User: How can an antibody grip a surface where exposed hydrophobic side chains lie beside charged ones, covering the former without stranding the latter? My target is a Nocardia protein of the nitroreductase/quinone reductase family, and my binder is an Fv.

Target: MVIITTTGAKSGRAITNPLVYLPDGDRIVLIASNGGADKHPAWYFNLLADPELTLEVGSETYRGKAELVADPERTALYDRMVERLPGFAEYRDKTSREIPVFAVYRTS

Starting Fv: VH: EVQLVQSGAEVKKPGSSVKVSCKASGGIFSDLVISWVRQAPGQGLEWMGGILPKFDLTNYAQKFQGRVTITADESTSTAYMELSSLRSEDTAVYYCARALMLIGLMDSWGQGTLVTVSS VL: NFMLTQPHSVSESPGKTVTISCTRSSGNIGDNSVYWYQQRPGSAPTTVIYRYDVRPSGVPDRFSGSIDSSSNSASLTISGLKTEDEADYYCQSSDTSRGTSVFGGGTKLTVL

Here is the predicted structure of the unmutated complex.
């Protein structure tokens, strides 16, 4: 579980979301599955507008920078999340939208 | 896969404006970021700005602030770049691209639109 | 703001390896993504590397990217050069805190 704080793309205000994540070495991966819904979650648009965010992972809080991941890396990371949490396969099957994937790199 | 098709070449006089279109397919248009990049003859690539259509949210390179307007029409899945007060040094090929972030970082490109500014 | 400096041109023979550098003038090269684009004459650019060293679908594995923090630079390496690799190559990076994005000046690759 990670708690992310993003800047609202419309409001400019701090927006907090608890998410599951995929650890990947020095980065973490966030998947905009939105439970398989047909619309992207609000934090997806927030990160496109301003990629800087705050992350709380366990007892550590730090600043990060998100980057949208293109194929084939997007699919590979999604498949790794399915291995950890098989319910993500169901999310992918529930929607026709391409589920976005972000890689997050620590900056501070 | 996102595909981008741009409007045709234009010839303009100094002091006028040009509006280049960029029609997107292969995705939900309002969810995309569309960036604009230009290339003068024999020169390199220059980022102009971008738009996130969902919120009509734009970001412009400082060099073009005040002369460029980037808009989007969700009903036609089309982004537009309008450059005003044209000068001869604005002669260039103008590209749209799908960007991964509002500040650029492109992963698919339109075919380009030649704009010639001549007196 | 910052600049990205590339050599104006490089050349090498078919089958050999070439490296194109991209040096950042201020800020750390590793703090912002570096993208590489190929532009053949008369064509739109195409993305060949994103996030330093990742290839999009359809890009041959002979294209690779890297960074070197000590020289504050990124590099595009093309091994097994083919005549079809003859193109202009651009790096791009950003400063997300300032909302700016910059291309390098471009490098003309000639395959002799």
């Amino acid at each position: 579980m990670v708690i992310i704080t993003t800047t609202g793309a419309k409001s400019g205000r701090a927006i907090t979301n608890p998410l599951v994540y995929l650890p990947d070495g020095d980065r973490i991966v966030l998947i905009a599955s939105n439970g398989g819904a047909d619309k992207h979650p609000a934090w997806y648009f927030n990160l496109l507008a301003d990629p800087e965010l705050t992350l709380e992972v366990g007892s550590e809080t730090y600043r990060g920078k998100a980057e949208l991941v293109a194929d084939p890396e997007r699919t590979a990371l999604y498949d790794r999340m399915v291995e950890r949490l098989p319910g993500f396969a169901e999310y992918r099957d529930k929607t026709s939208r391409e589920i976005p994937v972000f890689a997050v790199y620590r900056t501070s | 896969e996102v595909q981008l098709v741009q409007s045709g070449a234009e010839v303009k006089k100094p002091g006028s404006s040009v509006k280049v279109s960029c029609k997107a397919s292969g995705g939900i248009f309002s969810d995309l970021v569309i960036s604009w990049v230009r290339q003068a003859p024999g020169q390199g690539l220059e980022w102009m700005g971008g738009i996130l259509p969902k919120f009509d949210l734009t970001n412009y390179a400082q060099k073009f602030q005040g002369r460029v307007t980037i808009t989007a029409d969700e009903s036609t899945s089309t982004a537009y770049m309008e450059l005003s007060s044209l000068r001869s040094e604005d002669t260039a090929v103008y590209y749209c691209a799908r960007a991964l972030m509002l500040i650029g970082l492109m992963d698919s490109w339109g075919q380009g639109t030649l704009v010639t500014v001549s007196s | 703001n910052f600049m990205l400096t590339q050599p104006h041109s490089v050349s090498e023979s078919p089958g050999k390896t070439v490296t194109i550098s991209c040096t950042r003038s201020s800020g750390n090269i590793g703090d912002n993504s570096v993208y590489w684009y190929q532009q053949r004459p008369g064509s739109a650019p195409t993305t060949v590397i994103y996030r330093y060293d990742v290839r999009p679908s359809g890009v041959p594995d002979r294209f690779s990217g890297s960074i070197d923090s000590s020289s504050n630079s990124a590099s595009l390496t093309i091994s097994g050069l083919k005549t079809e690799d003859e193109a202009d190559y651009y790096c791009q990076s950003s400063d997300t805190s300032r909302g700016t994005s910059v291309f390098g000046g471009g490098t003309k690759l000639t395959v002799l």

Advisor: It needs both nonpolar packing and polar partners. Initially, the heavy chain (HC) covers target Phe45, Leu48 and Leu68, while the light chain (LC) meets target Glu52, Lys65 and Glu67. All structures and binding effects here are computed rather than measured. Numbering runs sequentially along each chain, not by an antibody scheme, and each variant is compared with the parent, the best design so far.

User: What happens with LC p.Arg55Phe and LC p.Thr96Glu? The arginine grazes target Pro72, while the CDR-L3 threonine touches target Pro51 and hydrogen-bonds to target Glu52 and Lys65.

Advisor: The predicted loss is large, and no reliable pose emerges. A carboxylate beside target Glu52 may be repelled, though either mutation could be responsible.

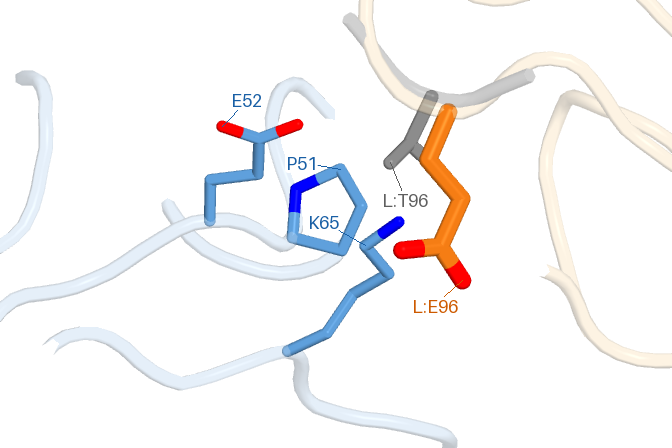
LC p.Thr96Glu is overlaid on the parent's pose, with the old side chain gray, the new one orange, and target Pro51, Glu52 and Lys65 blue. Dashes in these pictures mark polar contacts in a single prediction; the text follows the consensus of the predictions, so the two can differ.

User: And LC p.Tyr50Arg with LC p.Arg51Tyr? The framework tyrosine rests on target Ala70; the CDR-L2 arginine forms a salt bridge with target Glu67 and a hydrogen bond with target Tyr105.

Advisor: The swap is predicted to diminish binding sharply. The Fv cannot be placed confidently, which suggests that the ring and the positive charge suit their original locations.

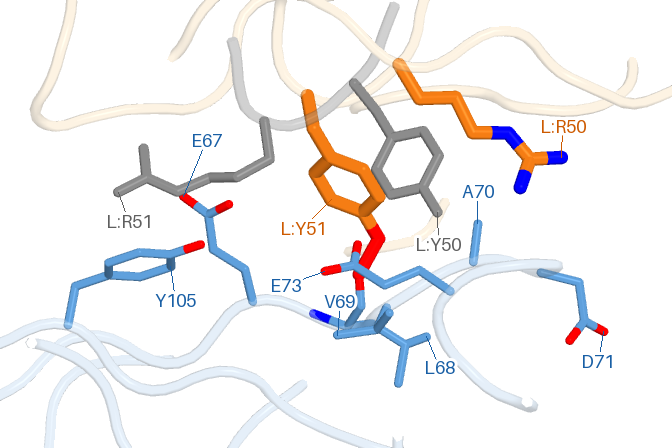
LC p.Tyr50Arg and LC p.Arg51Tyr appear with target Glu67, Ala70, Glu73 and Tyr105.

User: What about HC p.Val33Leu and LC p.Asp31Glu? The CDR-H1 valine contacts target Leu48, and the CDR-L1 aspartate's backbone hydrogen-bonds to target Lys65.

Advisor: The modelled interface deteriorates severely, leaving no dependable pose. Both mutations preserve chemistry while adding a carbon, so space may be tight at one or both positions.

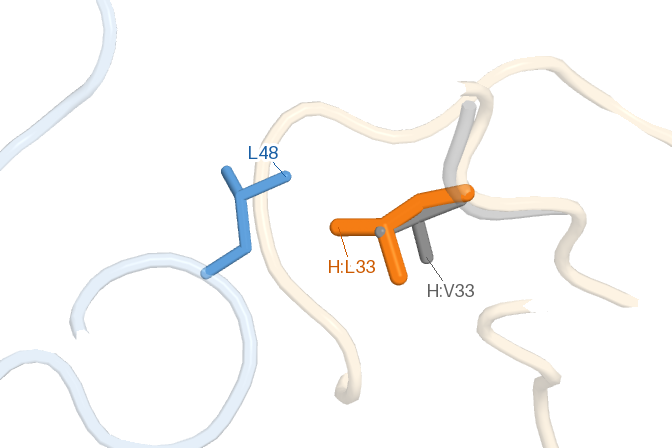
HC p.Val33Leu is shown beside target Leu48.

User: How do HC p.Lys54Ile and HC p.Met101Gly fare? The CDR-H2 lysine lies against target Phe45; the CDR-H3 methionine brushes target Leu48, Pro51 and Ala66.

Advisor: They bring a predicted gain, and this variant becomes the parent. Isoleucine still meets target Phe45, plausibly suiting the ring because it carries no charge, while glycine only skims target Leu48. Elsewhere, LC Tyr50 gains a hydrogen bond to target Glu73, but bonds to target Tyr44 and Tyr105 disappear. Neither mutation can take sole credit.

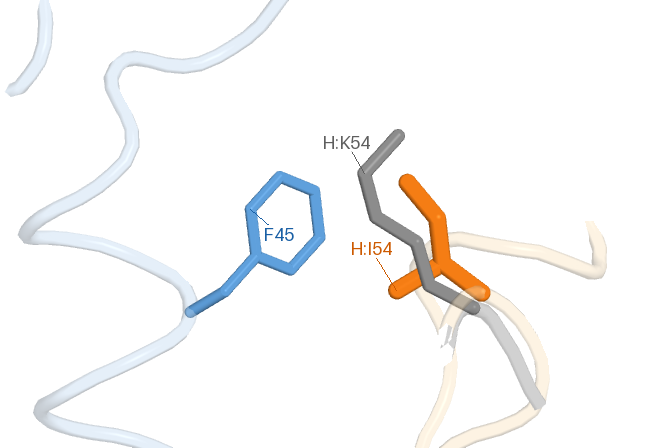
HC p.Lys54Ile is shown beside target Phe45.

User: What follows from HC p.Phe55Tyr and LC p.Tyr52Phe? The CDR-H2 phenylalanine covers target Ala9, Lys10 and Phe45; the CDR-L2 tyrosine has no lasting contact.

Advisor: The modelled interface improves, so both are carried forward. HC Tyr55 covers the same residues and LC Phe52 remains unengaged, so the contacts do not explain the gain.

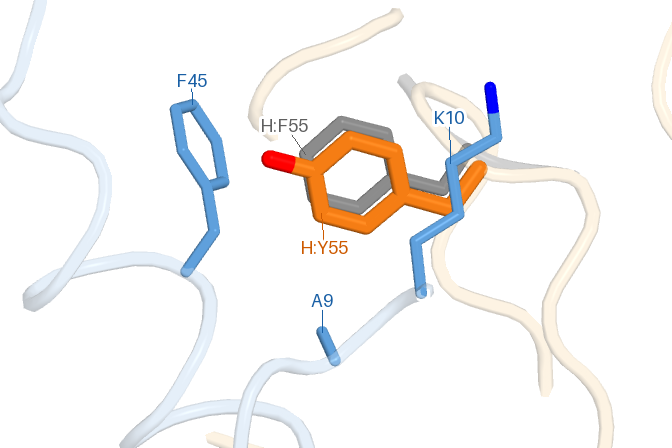
HC p.Phe55Tyr appears with target Ala9, Lys10 and Phe45.

User: And HC p.Leu100Tyr with LC p.Pro56Phe? The CDR-H3 leucine sits against target Leu68, while the CDR-L2 proline makes no stable contact.

Advisor: This variant is predicted to bind more tightly and becomes the parent. The tyrosine spans target Leu68 and Ala70, and the phenylalanine just reaches that alanine. Together, the rings may cover more nonpolar surface.

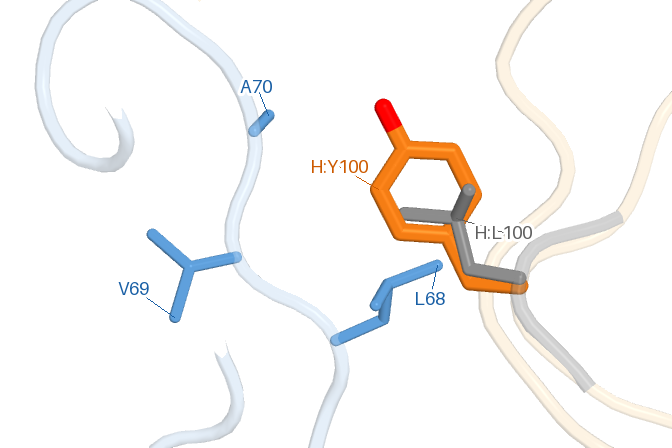
HC p.Leu100Tyr appears with target Leu68, Val69 and Ala70.

User: What of HC p.Ile54Thr and LC p.Tyr35Glu? The isoleucine touches target Phe45; the CDR-L1 tyrosine lies against target Glu67 and hydrogen-bonds to it.

Advisor: A large predicted loss results. Threonine still reaches target Phe45, but LC Glu35 makes no persistent contact. Replacing a hydrogen-bond donor with an acid near target Glu67 probably hurts, and the smaller, more polar threonine may contribute.

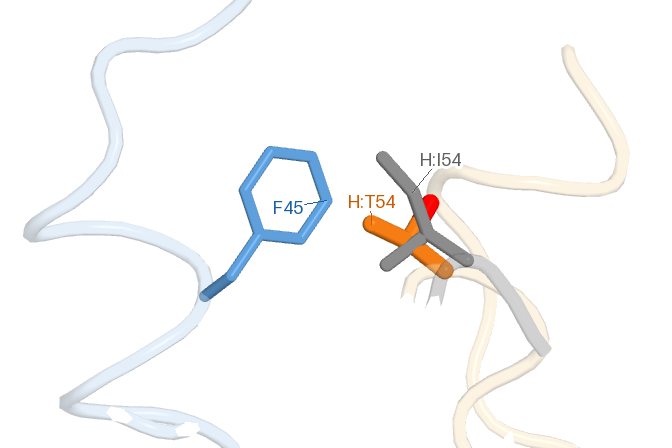
HC p.Ile54Thr is shown beside target Phe45.

User: How about HC p.Leu57Asp and HC p.Gly101Asp? The CDR-H2 leucine contacts target Ala9, and the glycine grazes target Leu48.

Advisor: Binding is predicted to be far weaker, with no trustworthy pose. Carboxylates are costly to remove from water, and these nonpolar neighbours probably offer little compensation.

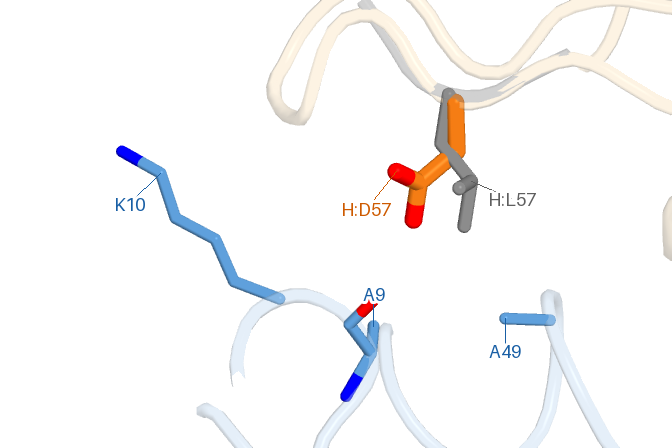
HC p.Leu57Asp is overlaid on the parent's pose near target Ala9, Lys10 and Ala49.

User: What do HC p.Ile54Phe and LC p.Asp31Leu do? The isoleucine meets target Phe45, and the aspartate bonds through its backbone to target Lys65.

Advisor: They are predicted to diminish binding. Both contacts survive, and the leucine also reaches target Thr107, so the contacts give no clear cause. The ring may fit less well, or the lost negative charge may have complemented target Lys65.

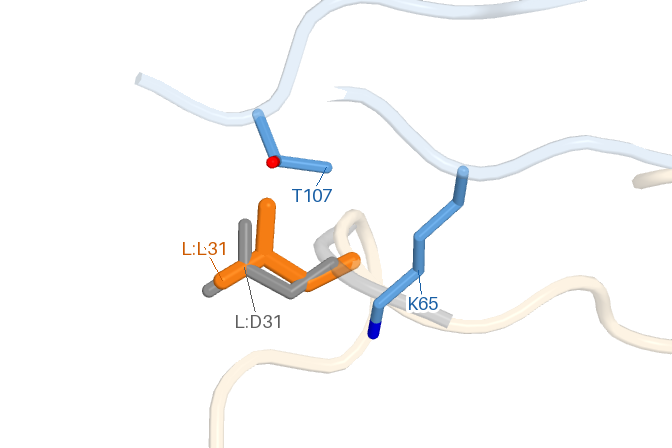
LC p.Asp31Leu appears with target Lys65 and Thr107.

User: And LC p.Ser33Tyr with LC p.Tyr35Arg? Both original CDR-L1 residues hydrogen-bond to target Glu67.

Advisor: The modelled interface deteriorates greatly. Yet LC Tyr33 bonds to the backbone of target Lys65 and Ala103, and LC Arg35 forms a salt bridge with target Glu67. LC Arg51 loses its packing against target Tyr105, so the new side chains may disturb an existing fit.

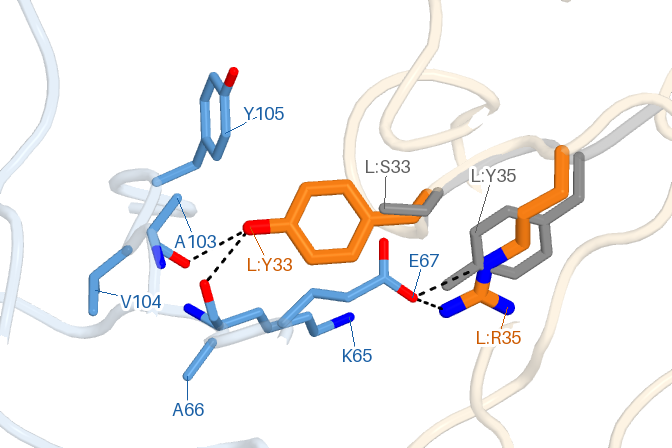
LC p.Ser33Tyr and LC p.Tyr35Arg appear with target Lys65, Glu67, Ala103 and Tyr105.

User: What about HC p.Asp107Ala in CDR-H3 and LC p.Arg98Ile in CDR-L3? Neither original residue consistently touches the target.

Advisor: The pair is predicted to boost binding and joins the parent. Neither replacement engages the target, but HC Asp31 now contacts target Phe45, and LC Tyr50 bonds to the backbone of target Ala70. An indirect effect on loop shape is possible.

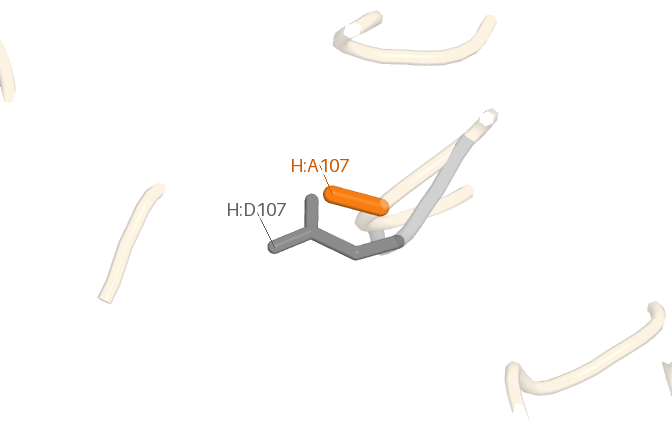
HC p.Asp107Ala is shown with no target residue near enough to draw.

User: How do HC p.Gly101Met and LC p.Arg51Asp fare? The glycine skims target Leu48. The arginine, near positively charged target Arg27, now touches target Glu67, pairs with target Glu73 and hydrogen-bonds to target Tyr105.

Advisor: They give a large predicted loss. Methionine lies against target Leu47, Leu48, Pro51 and Ala66, and aspartate keeps the bond to target Tyr105. However, the salt bridge vanishes and an acid now faces target Glu67, making charge reversal a likely contributor.

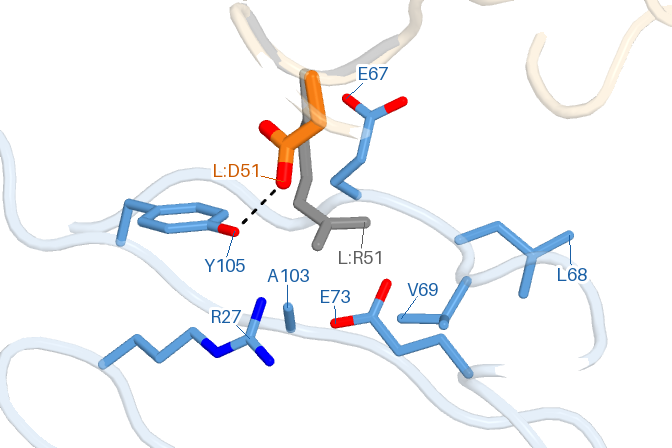
LC p.Arg51Asp appears with target Arg27, Glu67, Glu73 and Tyr105.

User: And HC p.Tyr100Trp with LC p.Asp31Gln? The tyrosine covers target Leu68 and Ala70; the aspartate's backbone bonds to target Lys65.

Advisor: This variant is predicted to bind more weakly. Those contacts persist and LC Ser57 gains a bond to the backbone of target Asp71, but hydrogen bonds to target Tyr44 and Glu73 are lost. The larger side chains may shift how the Fv sits.

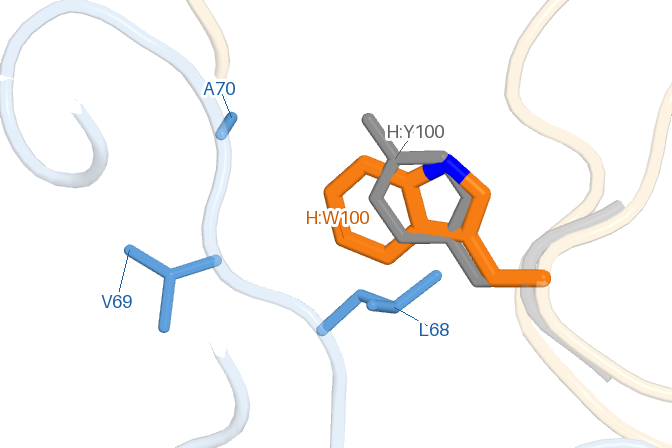
HC p.Tyr100Trp appears with target Leu68, Val69 and Ala70.

User: What happens with HC p.Tyr55Leu and LC p.Ser97Ile? The tyrosine covers target Ala9, Lys10 and Phe45, while the CDR-L3 serine brushes target Glu52.

Advisor: The predicted loss is large. Leucine gains a backbone hydrogen bond to target Lys10 but leaves target Ala9, and CDR-H1 loses contacts with target Tyr44, Phe45 and Leu48. A flat ring may help seat this region, although the LC mutation could also matter.

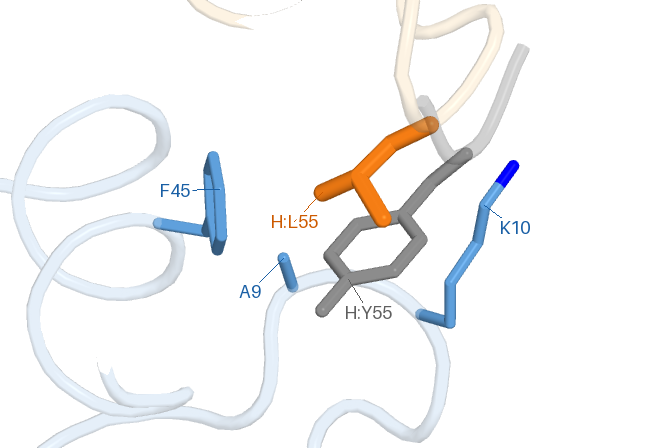
HC p.Tyr55Leu appears with target Ala9, Lys10 and Phe45.

User: What of HC p.Tyr55Phe with HC p.Gly101Ser? The tyrosine has those same contacts, and the glycine grazes target Leu48.

Advisor: Predicted binding is essentially unchanged, so the parent stays. Phenylalanine keeps the ring's contacts, and serine settles against target Leu48. The tyrosine hydroxyl seems dispensable and serine tolerable, unless their effects cancel.

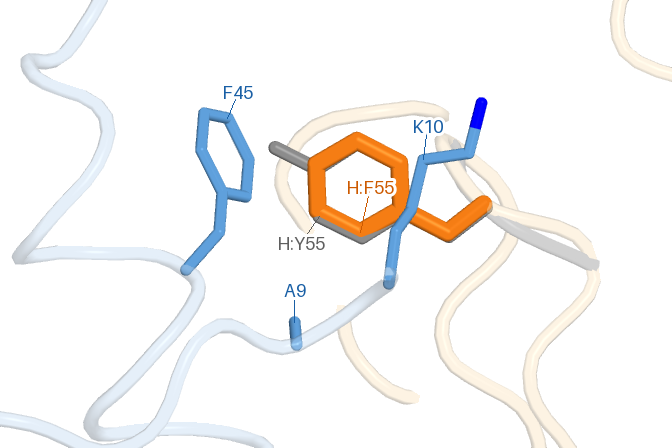
HC p.Tyr55Phe appears with target Ala9, Lys10 and Phe45.

User: And HC p.Ile28Thr in CDR-H1 with HC p.Pro53Ile in CDR-H2? Neither original residue has a lasting target contact.

Advisor: The modelled interface improves, and both are kept. Neither new residue engages the target, but HC Leu52 gains contact with target Leu48, while HC Asp31 loses its backbone bond to target Tyr44. Removing proline might let the loop adjust, though the contacts leave the cause open.

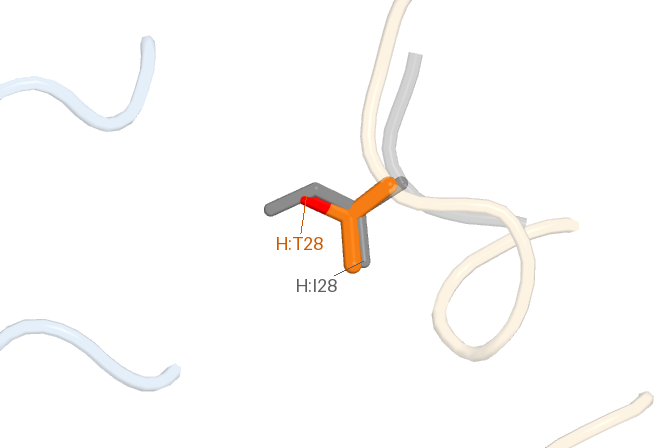
HC p.Ile28Thr is shown with no target residue near enough to draw.

User: Which design is best overall?

Advisor: That latest variant, which has a confidently modelled interface and is predicted to bind far more tightly than the start. Its HC carries p.Ile28Thr, p.Pro53Ile, p.Lys54Ile, p.Phe55Tyr, p.Leu100Tyr, p.Met101Gly and p.Asp107Ala. Its LC carries p.Tyr52Phe, p.Pro56Phe and p.Arg98Ile.

Final Fv: VH: EVQLVQSGAEVKKPGSSVKVSCKASGGTFSDLVISWVRQAPGQGLEWMGGILIIYDLTNYAQKFQGRVTITADESTSTAYMELSSLRSEDTAVYYCARAYGLIGLMASWGQGTLVTVSS VL: NFMLTQPHSVSESPGKTVTISCTRSSGNIGDNSVYWYQQRPGSAPTTVIYRFDVRFSGVPDRFSGSIDSSSNSASLTISGLKTEDEADYYCQSSDTSIGTSVFGGGTKLTVL

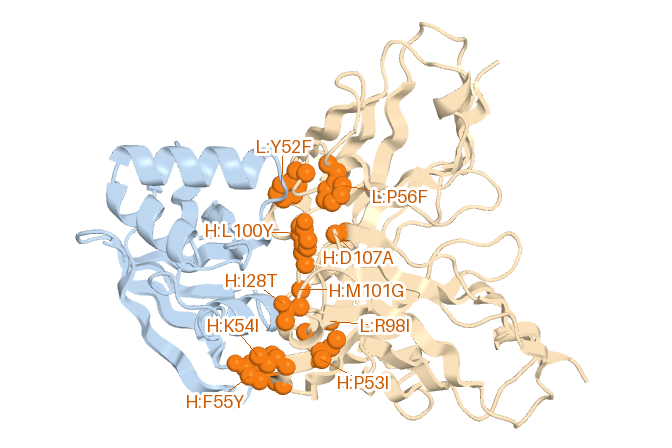
The final complex shows the target pale blue, the binder pale orange, and side chains that differ from the start as orange spheres.

User: So what does this target want from a binder?

Advisor: The predictions favor largely nonpolar HC contacts beside a polar LC network, although paired mutations make each positional preference an inference.

Around target Phe45 and Leu48, they favor aliphatic HC Val33, Leu52 and Ile54, an aromatic ring at HC 55, and a small, neutral residue at HC 101. HC Leu102 supplies a backbone hydrogen bond to target Leu48, HC Leu57 covers target Ala9, and HC Tyr100 spans target Leu68 and Ala70.

On the polar side, they favor keeping the hydrogen-bonding partners: LC Ser33 and Tyr35 for target Glu67, LC Tyr50 and the positive LC Arg51 for target Glu73, LC Asp31 and Asn32 for target Lys65, and LC Thr96 for target Glu52 and Lys65.

They disfavor new acids beside the target's glutamates or nonpolar patches, and extra bulk at HC 33, LC 31 or LC 33, even where it adds contacts.